The last residue of the target chain is a phenylalanine, an aromatic ring on a loop beside an otherwise largely helical binding site. The target is a DinB family protein from a Chloroflexota bacterium, and its partner is a 65-residue minibinder.

Target sequence: MNVQELLIHFMQTLHDGYIAALDDLSDEQLNWRYSDDAVSPGFHAWHYIRTKDNIVNFVCQDHKPPVWLRQGLNESWNFPKVAQGTDMARDEAQQLLIPSVPQLIAYFNDVHEDVLEYLNASTDASLAETVRVVQFGHQAKSQQIMQTCIAHGNGHLGQILNTRTVMGHPARIDF

Starting binder: MSRLERIAGLYAFKQFIYMLKEIKGVELTEEAKELIKSAARQILDYGDEDLYEILEEAIEEIFGF

Predicted complex (target, then binder):
């Protein structure tokens, strides 16, 4: 298994994990917070998918417009155009309500389709090319994807799964 | 770190170990191995040194590195 095959496999596994954590929630549960200081499962999912969309489309593909902007979701959801939730003030983050579970899942699936198209067209050589991300500096595309879309993505999924447990909705998550 | 943050970190570590177990016994290129090690270091941001040691032991058990 080379770098390309590893990333395709891990991106698919993580995508399936997010869908399984989200698709049996109600819209109310998606936007539910376990305390006044918490953010919702929907916020964690939106932050993850915005980051995935930006890294794979905009960063790795020389400023290819993210699905977020191509579909005008910032306008239709009344969400930020550019922000993905990193360092967002808690009171601002808590005011972002995901419009519905089906719309969130549709966005997840459209981003994942772009990710698979990109990775299937890539090689280990093309994935070794460096890109600049402000938080991480110059790294290989493979490293940016592995850190931001896979390692960081597991972190936010952990927050979603924890919130599901607190709301008493854990029966559908096995790992 | 709060109790709920520790529990969320446990979920993140278990999920990453699950992903690694799915490819148990698959031969990896050296570059693919380095990516797994890089991700393991990054996941430390969601846990502590005890969880990181468990993850390193799991990687060694699954892949031998």

Binder helix 1 runs from target Asn162 past that ring, Phe175, to Phe10. A loop follows target Met1, and helix 2 returns along target Gln143 to Gly155. All structures and binding outcomes here come from computation; none is measured.

Each round mutates the parent, the best binder so far, which carries forward unless a replacement is named.

## Round 1: L4F/M19R

L4F/M19R leaves the binder a much weaker one, by prediction. In helix 1, Leu4 loses its contact with target Tyr34 and its backbone hydrogen bond to Asn162. Met19 lay against target Phe10 and Thr13, whereas arginine only grazes Phe175, and the binder repositions. A charge plausibly suits that aromatic patch poorly, though either mutation could be responsible.

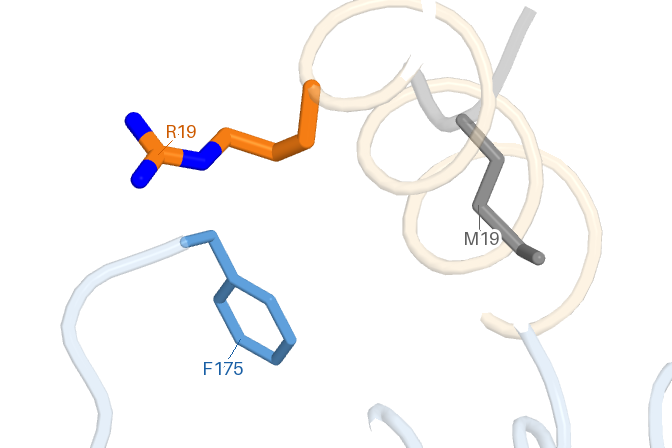
M19R near target Phe175, old binder overlaid on the new pose, with the old side chain gray, the new orange and target residues blue. Here and below, any dashes link polar atoms that lie close in one sampled model; only those that persist from model to model count as bonds in the text.

## Round 2: Y11L/S38V

Introduced into the parent, Y11L/S38V produces no net change in predicted binding. Leucine keeps Tyr11's contacts with target Gly158, Leu161 and Asn162, but loses Phe175 and the Thr165 hydrogen bond. In helix 2, valine trades Ser38's hydrogen bond to target Gln143 for contact with Gln143 and Gln147. Nonpolar contact seems an adequate substitute here.

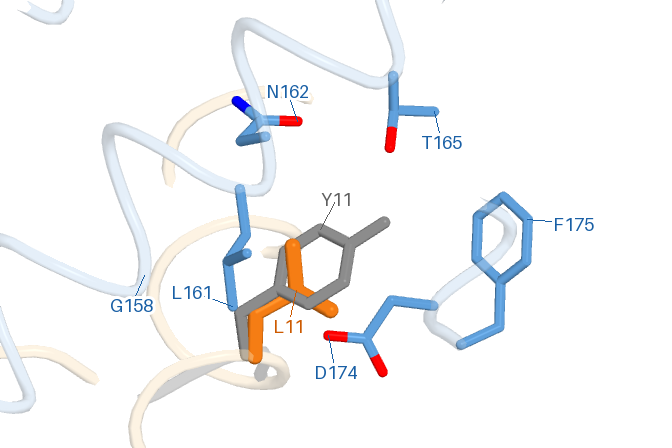
Y11L with target Gly158, Leu161, Asn162, Thr165 and Phe175.

## Round 3: M19R/S38V

M19R/S38V is probably far looser than the parent, according to the model. Arg19 leaves target Phe10 and Thr13 for a salt bridge with Asp174, while Val38 touches Gln143. The binder moves, and its Leu4 and Ile7 release target Asn162. Since S38V was tolerated alongside Y11L, suspicion falls on the arginine.

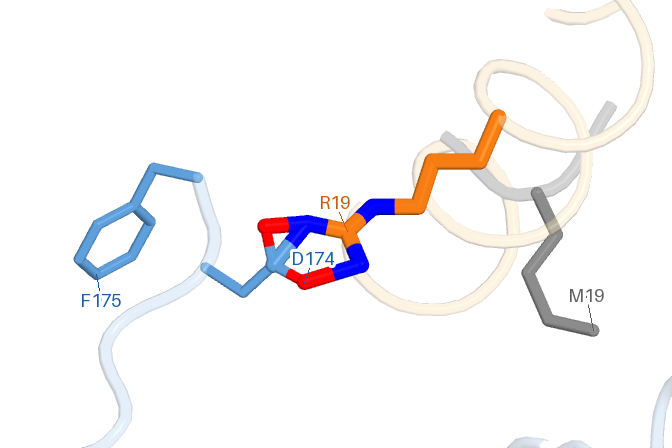
M19R with target Asp174 and Phe175, old binder overlaid on the new pose.

## Round 4: A12V/E34Q

The A12V/E34Q variant's predicted grip is far looser than before. Ala12 sat lightly over target Asn154, Gly155 and Gly158; valine meets Asn154 and Phe175 in a displaced binder. In helix 2, Glu34 only brushed target Gln143, and glutamine makes no lasting contact. A branched side chain may crowd the close approach of helix 1.

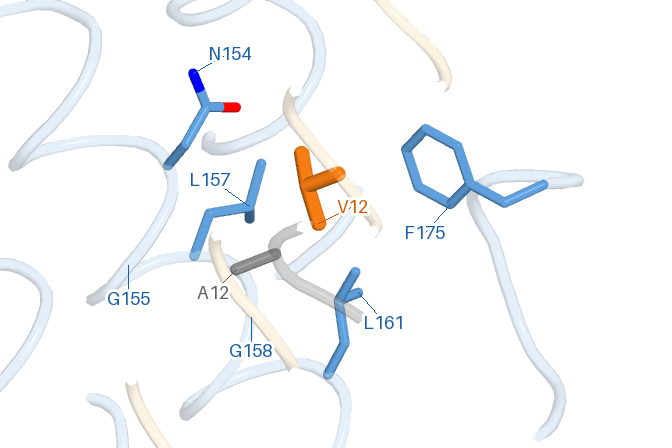
A12V with target Asn154, Gly155, Gly158 and Phe175.

## Round 5: Y18Q/L20K

Y18Q/L20K leaves a weaker predicted binder. Tyr18 lay against target Thr13 and Phe175, but glutamine merely skims Ile173. Lysine at position 20 retains little of leucine's contact with target Phe10. Both mutations withdraw hydrophobic surface from aromatic partners, a likely cost to helix 1.

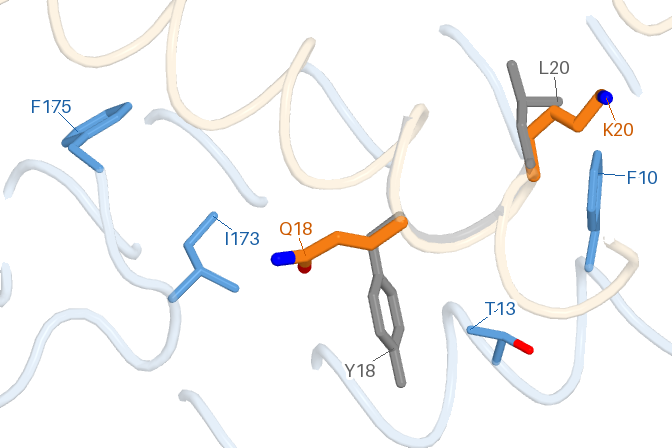
Y18Q and L20K with target Phe10, Thr13, Ile173 and Phe175.

## Round 6: I7N/Q15V

In the parent, I7N/Q15V produces no net change in computed binding. Asparagine gives up most of Ile7's contact with target Asn162. Valine keeps Gln15's partners, target Asn154 and Leu157, and adds Phe175. The two effects may cancel, or both positions may simply be tolerant.

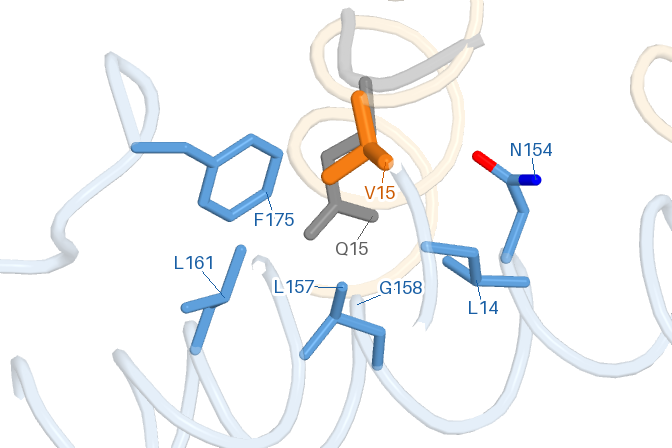
Q15V with target Asn154, Leu157 and Phe175.

## Round 7: K14R/Y46M

The model flags K14R/Y46M as probably far looser than the parent. Arginine in helix 1 loses most of Lys14's contact with target Phe175. In helix 2, methionine still touches target His152 and Gly155 but cannot make Tyr46's hydrogen bond to His152. These modest changes do not fully explain so large a drop.

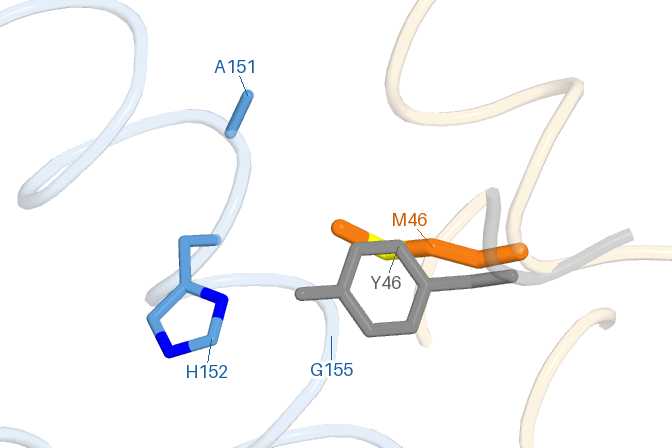
Y46M with target Ala151, His152 and Gly155.

## Round 8: L4P/Y18H

The L4P/Y18H variant's modelled grip is much looser than before. Pro4 abandons target Tyr34 and Asn162, His18 abandons Thr13 and Phe175, and the binder settles elsewhere. Proline lacks a backbone NH and can distort a helix, while histidine is smaller and more polar than tyrosine, so either could contribute.

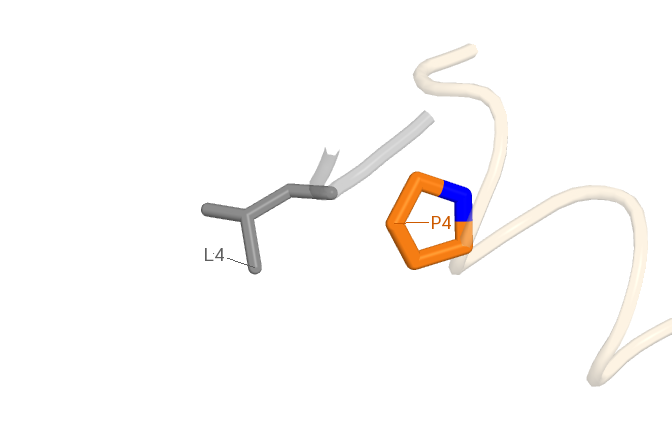
L4P, old binder overlaid on the new pose, with no target residue near enough to draw.

## Round 9: F16Y/S38A

F16Y/S38A leaves the binder much weaker in prediction. Phe16 in helix 1 only grazed target Asn154; tyrosine instead meets Phe10 and Thr13. Alanine cannot make Ser38's hydrogen bond to target Gln143. The binder shifts, losing Leu4's and Ile7's hold on target Asn162, so the new contacts apparently come at the expense of old ones.

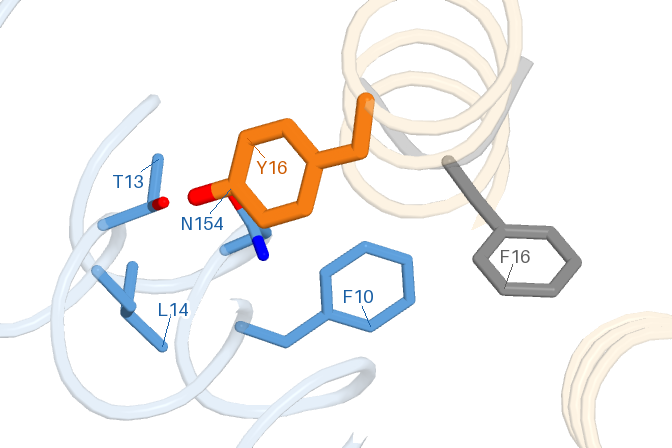
F16Y with target Phe10, Thr13 and Asn154, old binder overlaid on the new pose.

## Round 10: E22N/L35N

Introduced into the parent, E22N/L35N produces a large predicted loss in binding. The variant cannot be placed reliably, so its contacts are unknown. Glu22 touched target His9 and hydrogen-bonded to Thr13, while Leu35 in helix 2 nestled among target Val3, Ser142, Gln143 and Met146. A polar amide in that partly hydrophobic pocket is a plausible cause.

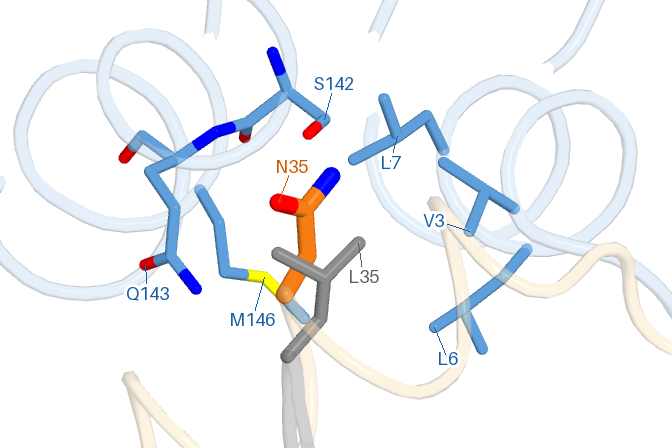
L35N overlaid on the parent's pose, with target Val3, Ser142, Gln143 and Met146.

## Round 11: F16M/Y46F

F16M/Y46F is computed to be probably looser than the parent. Met16 reaches target Phe10 and Thr13, as tyrosine did, and again the binder moves. Phe46 lacks the hydroxyl that bonded to target His152 and keeps no consistent contact. Both rounds that remove this hydroxyl fare worse, though neither isolates it.

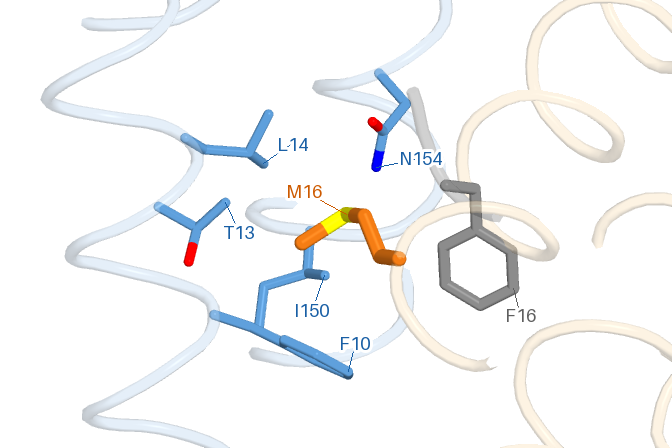
F16M with target Phe10, Thr13 and Asn154.

## Round 12: E22L/A39G

The E22L/A39G variant's predicted grip is tighter than before, and it becomes the parent. Leu22 keeps contact with target His9 while giving up the Thr13 hydrogen bond. Gly39 in helix 2 retains little of alanine's contact with target Met146.

Nearby, the backbone of binder Met19 gains a hydrogen bond to target His9, Ala32 reaches target Asn2, and Leu35 exchanges target Val3 for Leu7. Removing a charge beside the interface, or a methyl group within it, may let the helices settle better.

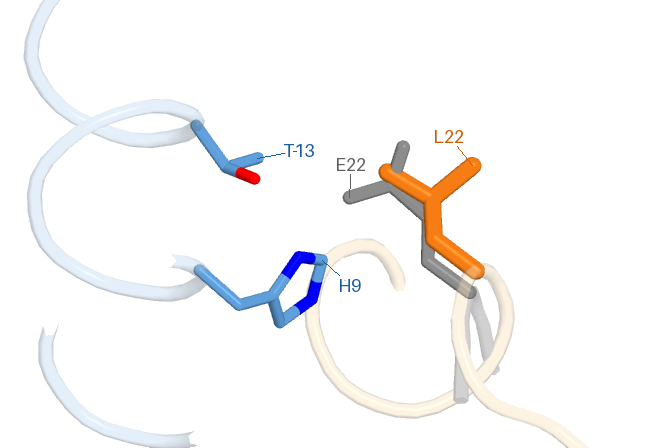
E22L with target His9 and Thr13.

## Round 13: Y11S/L22K

Y11S/L22K leaves a far weaker predicted binder. Ser11 touches target Gly158 and hydrogen-bonds to Asn162, but loses Leu161 and Thr165. Lys22 turns from target His9 to Thr13, and binder residues 4, 7 and 8 lose Asn162. Since leucine was tolerated at position 11, serine may offer too little nonpolar bulk, although the lysine could share the blame.

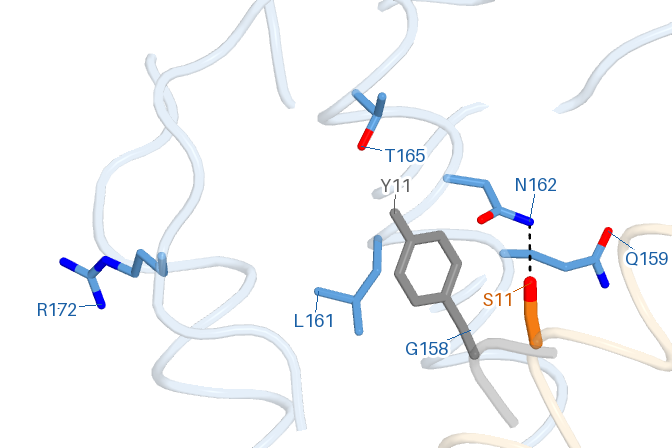
Y11S with target Gly158, Leu161, Asn162 and Thr165.

## Round 14: E27Q/A32K

Added to the parent, E27Q/A32K produces a large loss in modelled binding. No trustworthy placement emerges. Loop residue Glu27 bonded to target Met1 through its backbone, which glutamine could also do. Ala32 in helix 2 sat against target Asn2, where a long, charged lysine may not fit.

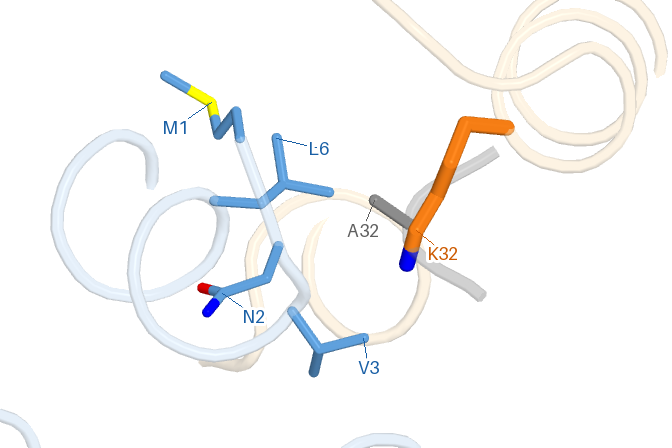
A32K overlaid on the parent's pose, with target Met1, Asn2, Val3 and Leu6.

## Round 15: K14T/F16W

The prediction flags K14T/F16W as probably looser than the parent. Thr14 keeps the contact with target Phe175, and Trp16 presses against Ala151 and Asn154. Meanwhile binder Leu20 loses target Phe10, and Gln42 loses Gln143 and Met146. The larger ring may disturb its neighbours.

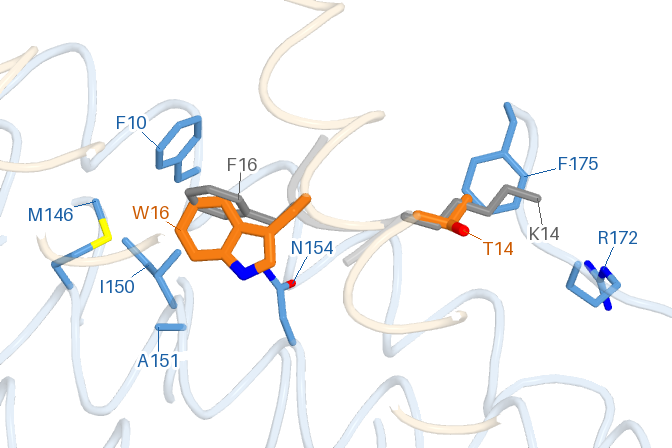
F16W and K14T with target Ala151, Asn154 and Phe175.

## Round 16: V26A/T29Q

The V26A/T29Q variant's computed grip is looser than before. Both loop positions keep their partners: Ala26 touches target Met1, and Gln29 retains the backbone bond to Met1 and contact with Asn2. Elsewhere, binder Met19 loses its bond to target His9, and Ala32 loses Asn2. The loop's own contacts do not explain the decline.

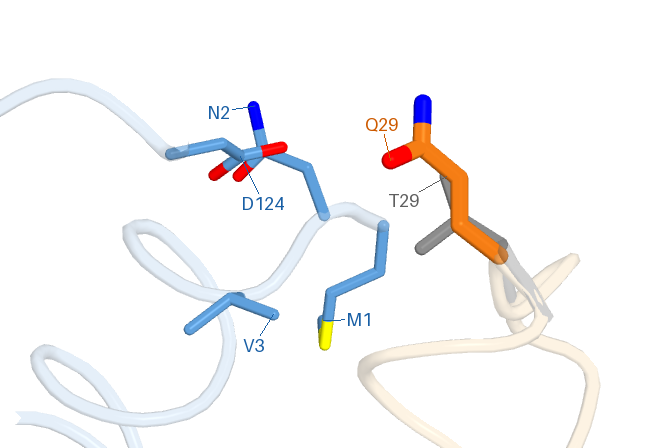
T29Q with target Met1, Asn2 and Val3.

## Round 17: E27K/I43L

E27K/I43L leaves a stronger predicted binder, which becomes the parent. Lys27 keeps the backbone bond to target Met1 despite the reversed charge. In helix 2, Ile43 touched target Asn154, whereas leucine rests on Ala151. Leucine favors helices and may fit better, but binder Gln42 loses hydrogen bonds to target Gln143 and Gln147, so contacts alone do not account for the gain.

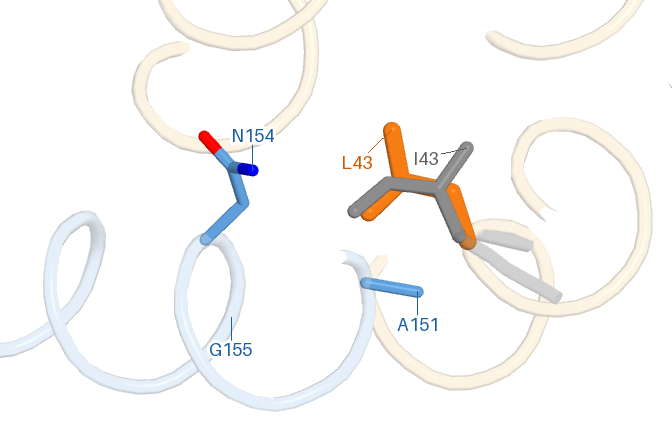
I43L with target Ala151, Asn154 and Gly155.

## Round 18: A8E/A32D

Introduced into the parent, A8E/A32D produces a large loss in predicted binding. Ala8 in helix 1 fitted against target Gln159 and Asn162; glutamate ends up at Ala171. Ala32 lay lightly against the target's first residues, but aspartate hydrogen-bonds to His152 in a repositioned binder. Both alanines probably occupy spaces unsuited to larger, charged groups.

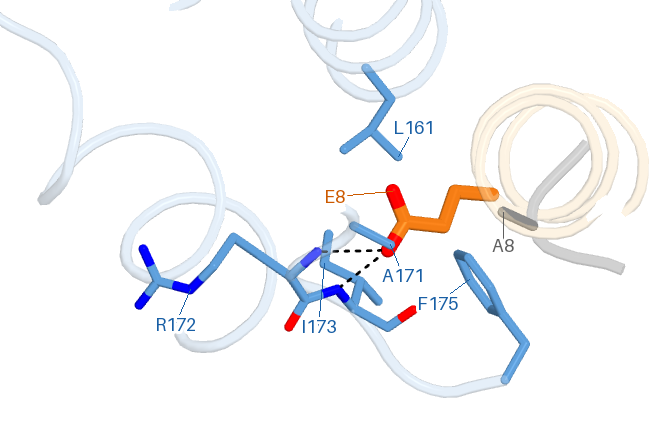
A8E with target Leu161, Ala171 and Phe175, old binder overlaid on the new pose.

## The resulting design

The best design comes from round 17 and carries E22L/E27K/A39G/I43L. It is predicted to bind far better than the starting binder, with a confidently modelled interface.

Final binder: MSRLERIAGLYAFKQFIYMLKLIKGVKLTEEAKELIKSGARQLLDYGDEDLYEILEEAIEEIFGF

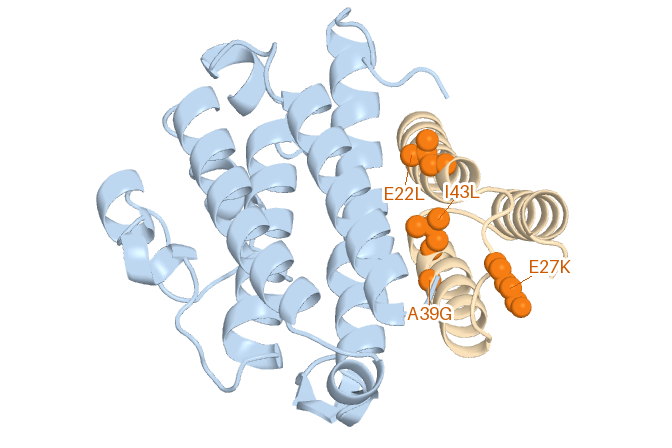
The final complex, target pale blue and binder pale orange, with side chains that differ from the start as orange spheres.

## What the target wants

Because mutations come in pairs, preferences at single positions remain inferences. Along helix 1, the predictions favor Leu4 by target Tyr34 and Asn162, tyrosine or leucine at position 11 over Gly158 and Leu161, and Tyr18, Met19 and Leu20 across Phe10, Thr13 and Phe175. They favor keeping binder Phe16, with leucine at position 22 beside target His9.

The loop holds target Met1 through the backbones of residues 27 and 29, with Val26 and Leu28 alongside. In helix 2, the predictions favor hydrophobic Leu35 and Ile36 near target Leu6, Leu43 on Ala151, and Tyr46 by His152, although that tyrosine's hydrogen bond is absent from the final model. Position 38 accepts serine or valine.

The predictions favor small residues at binder positions 8, 12, 32 and 39. They disfavor proline at position 4, charges at 8, 19, 20 and 32, and polar replacements for Leu35. Above all, they favor keeping helix 1 seated between target Asn162 and Phe10: every variant that repositions the binder fares worse, whatever new contacts it makes.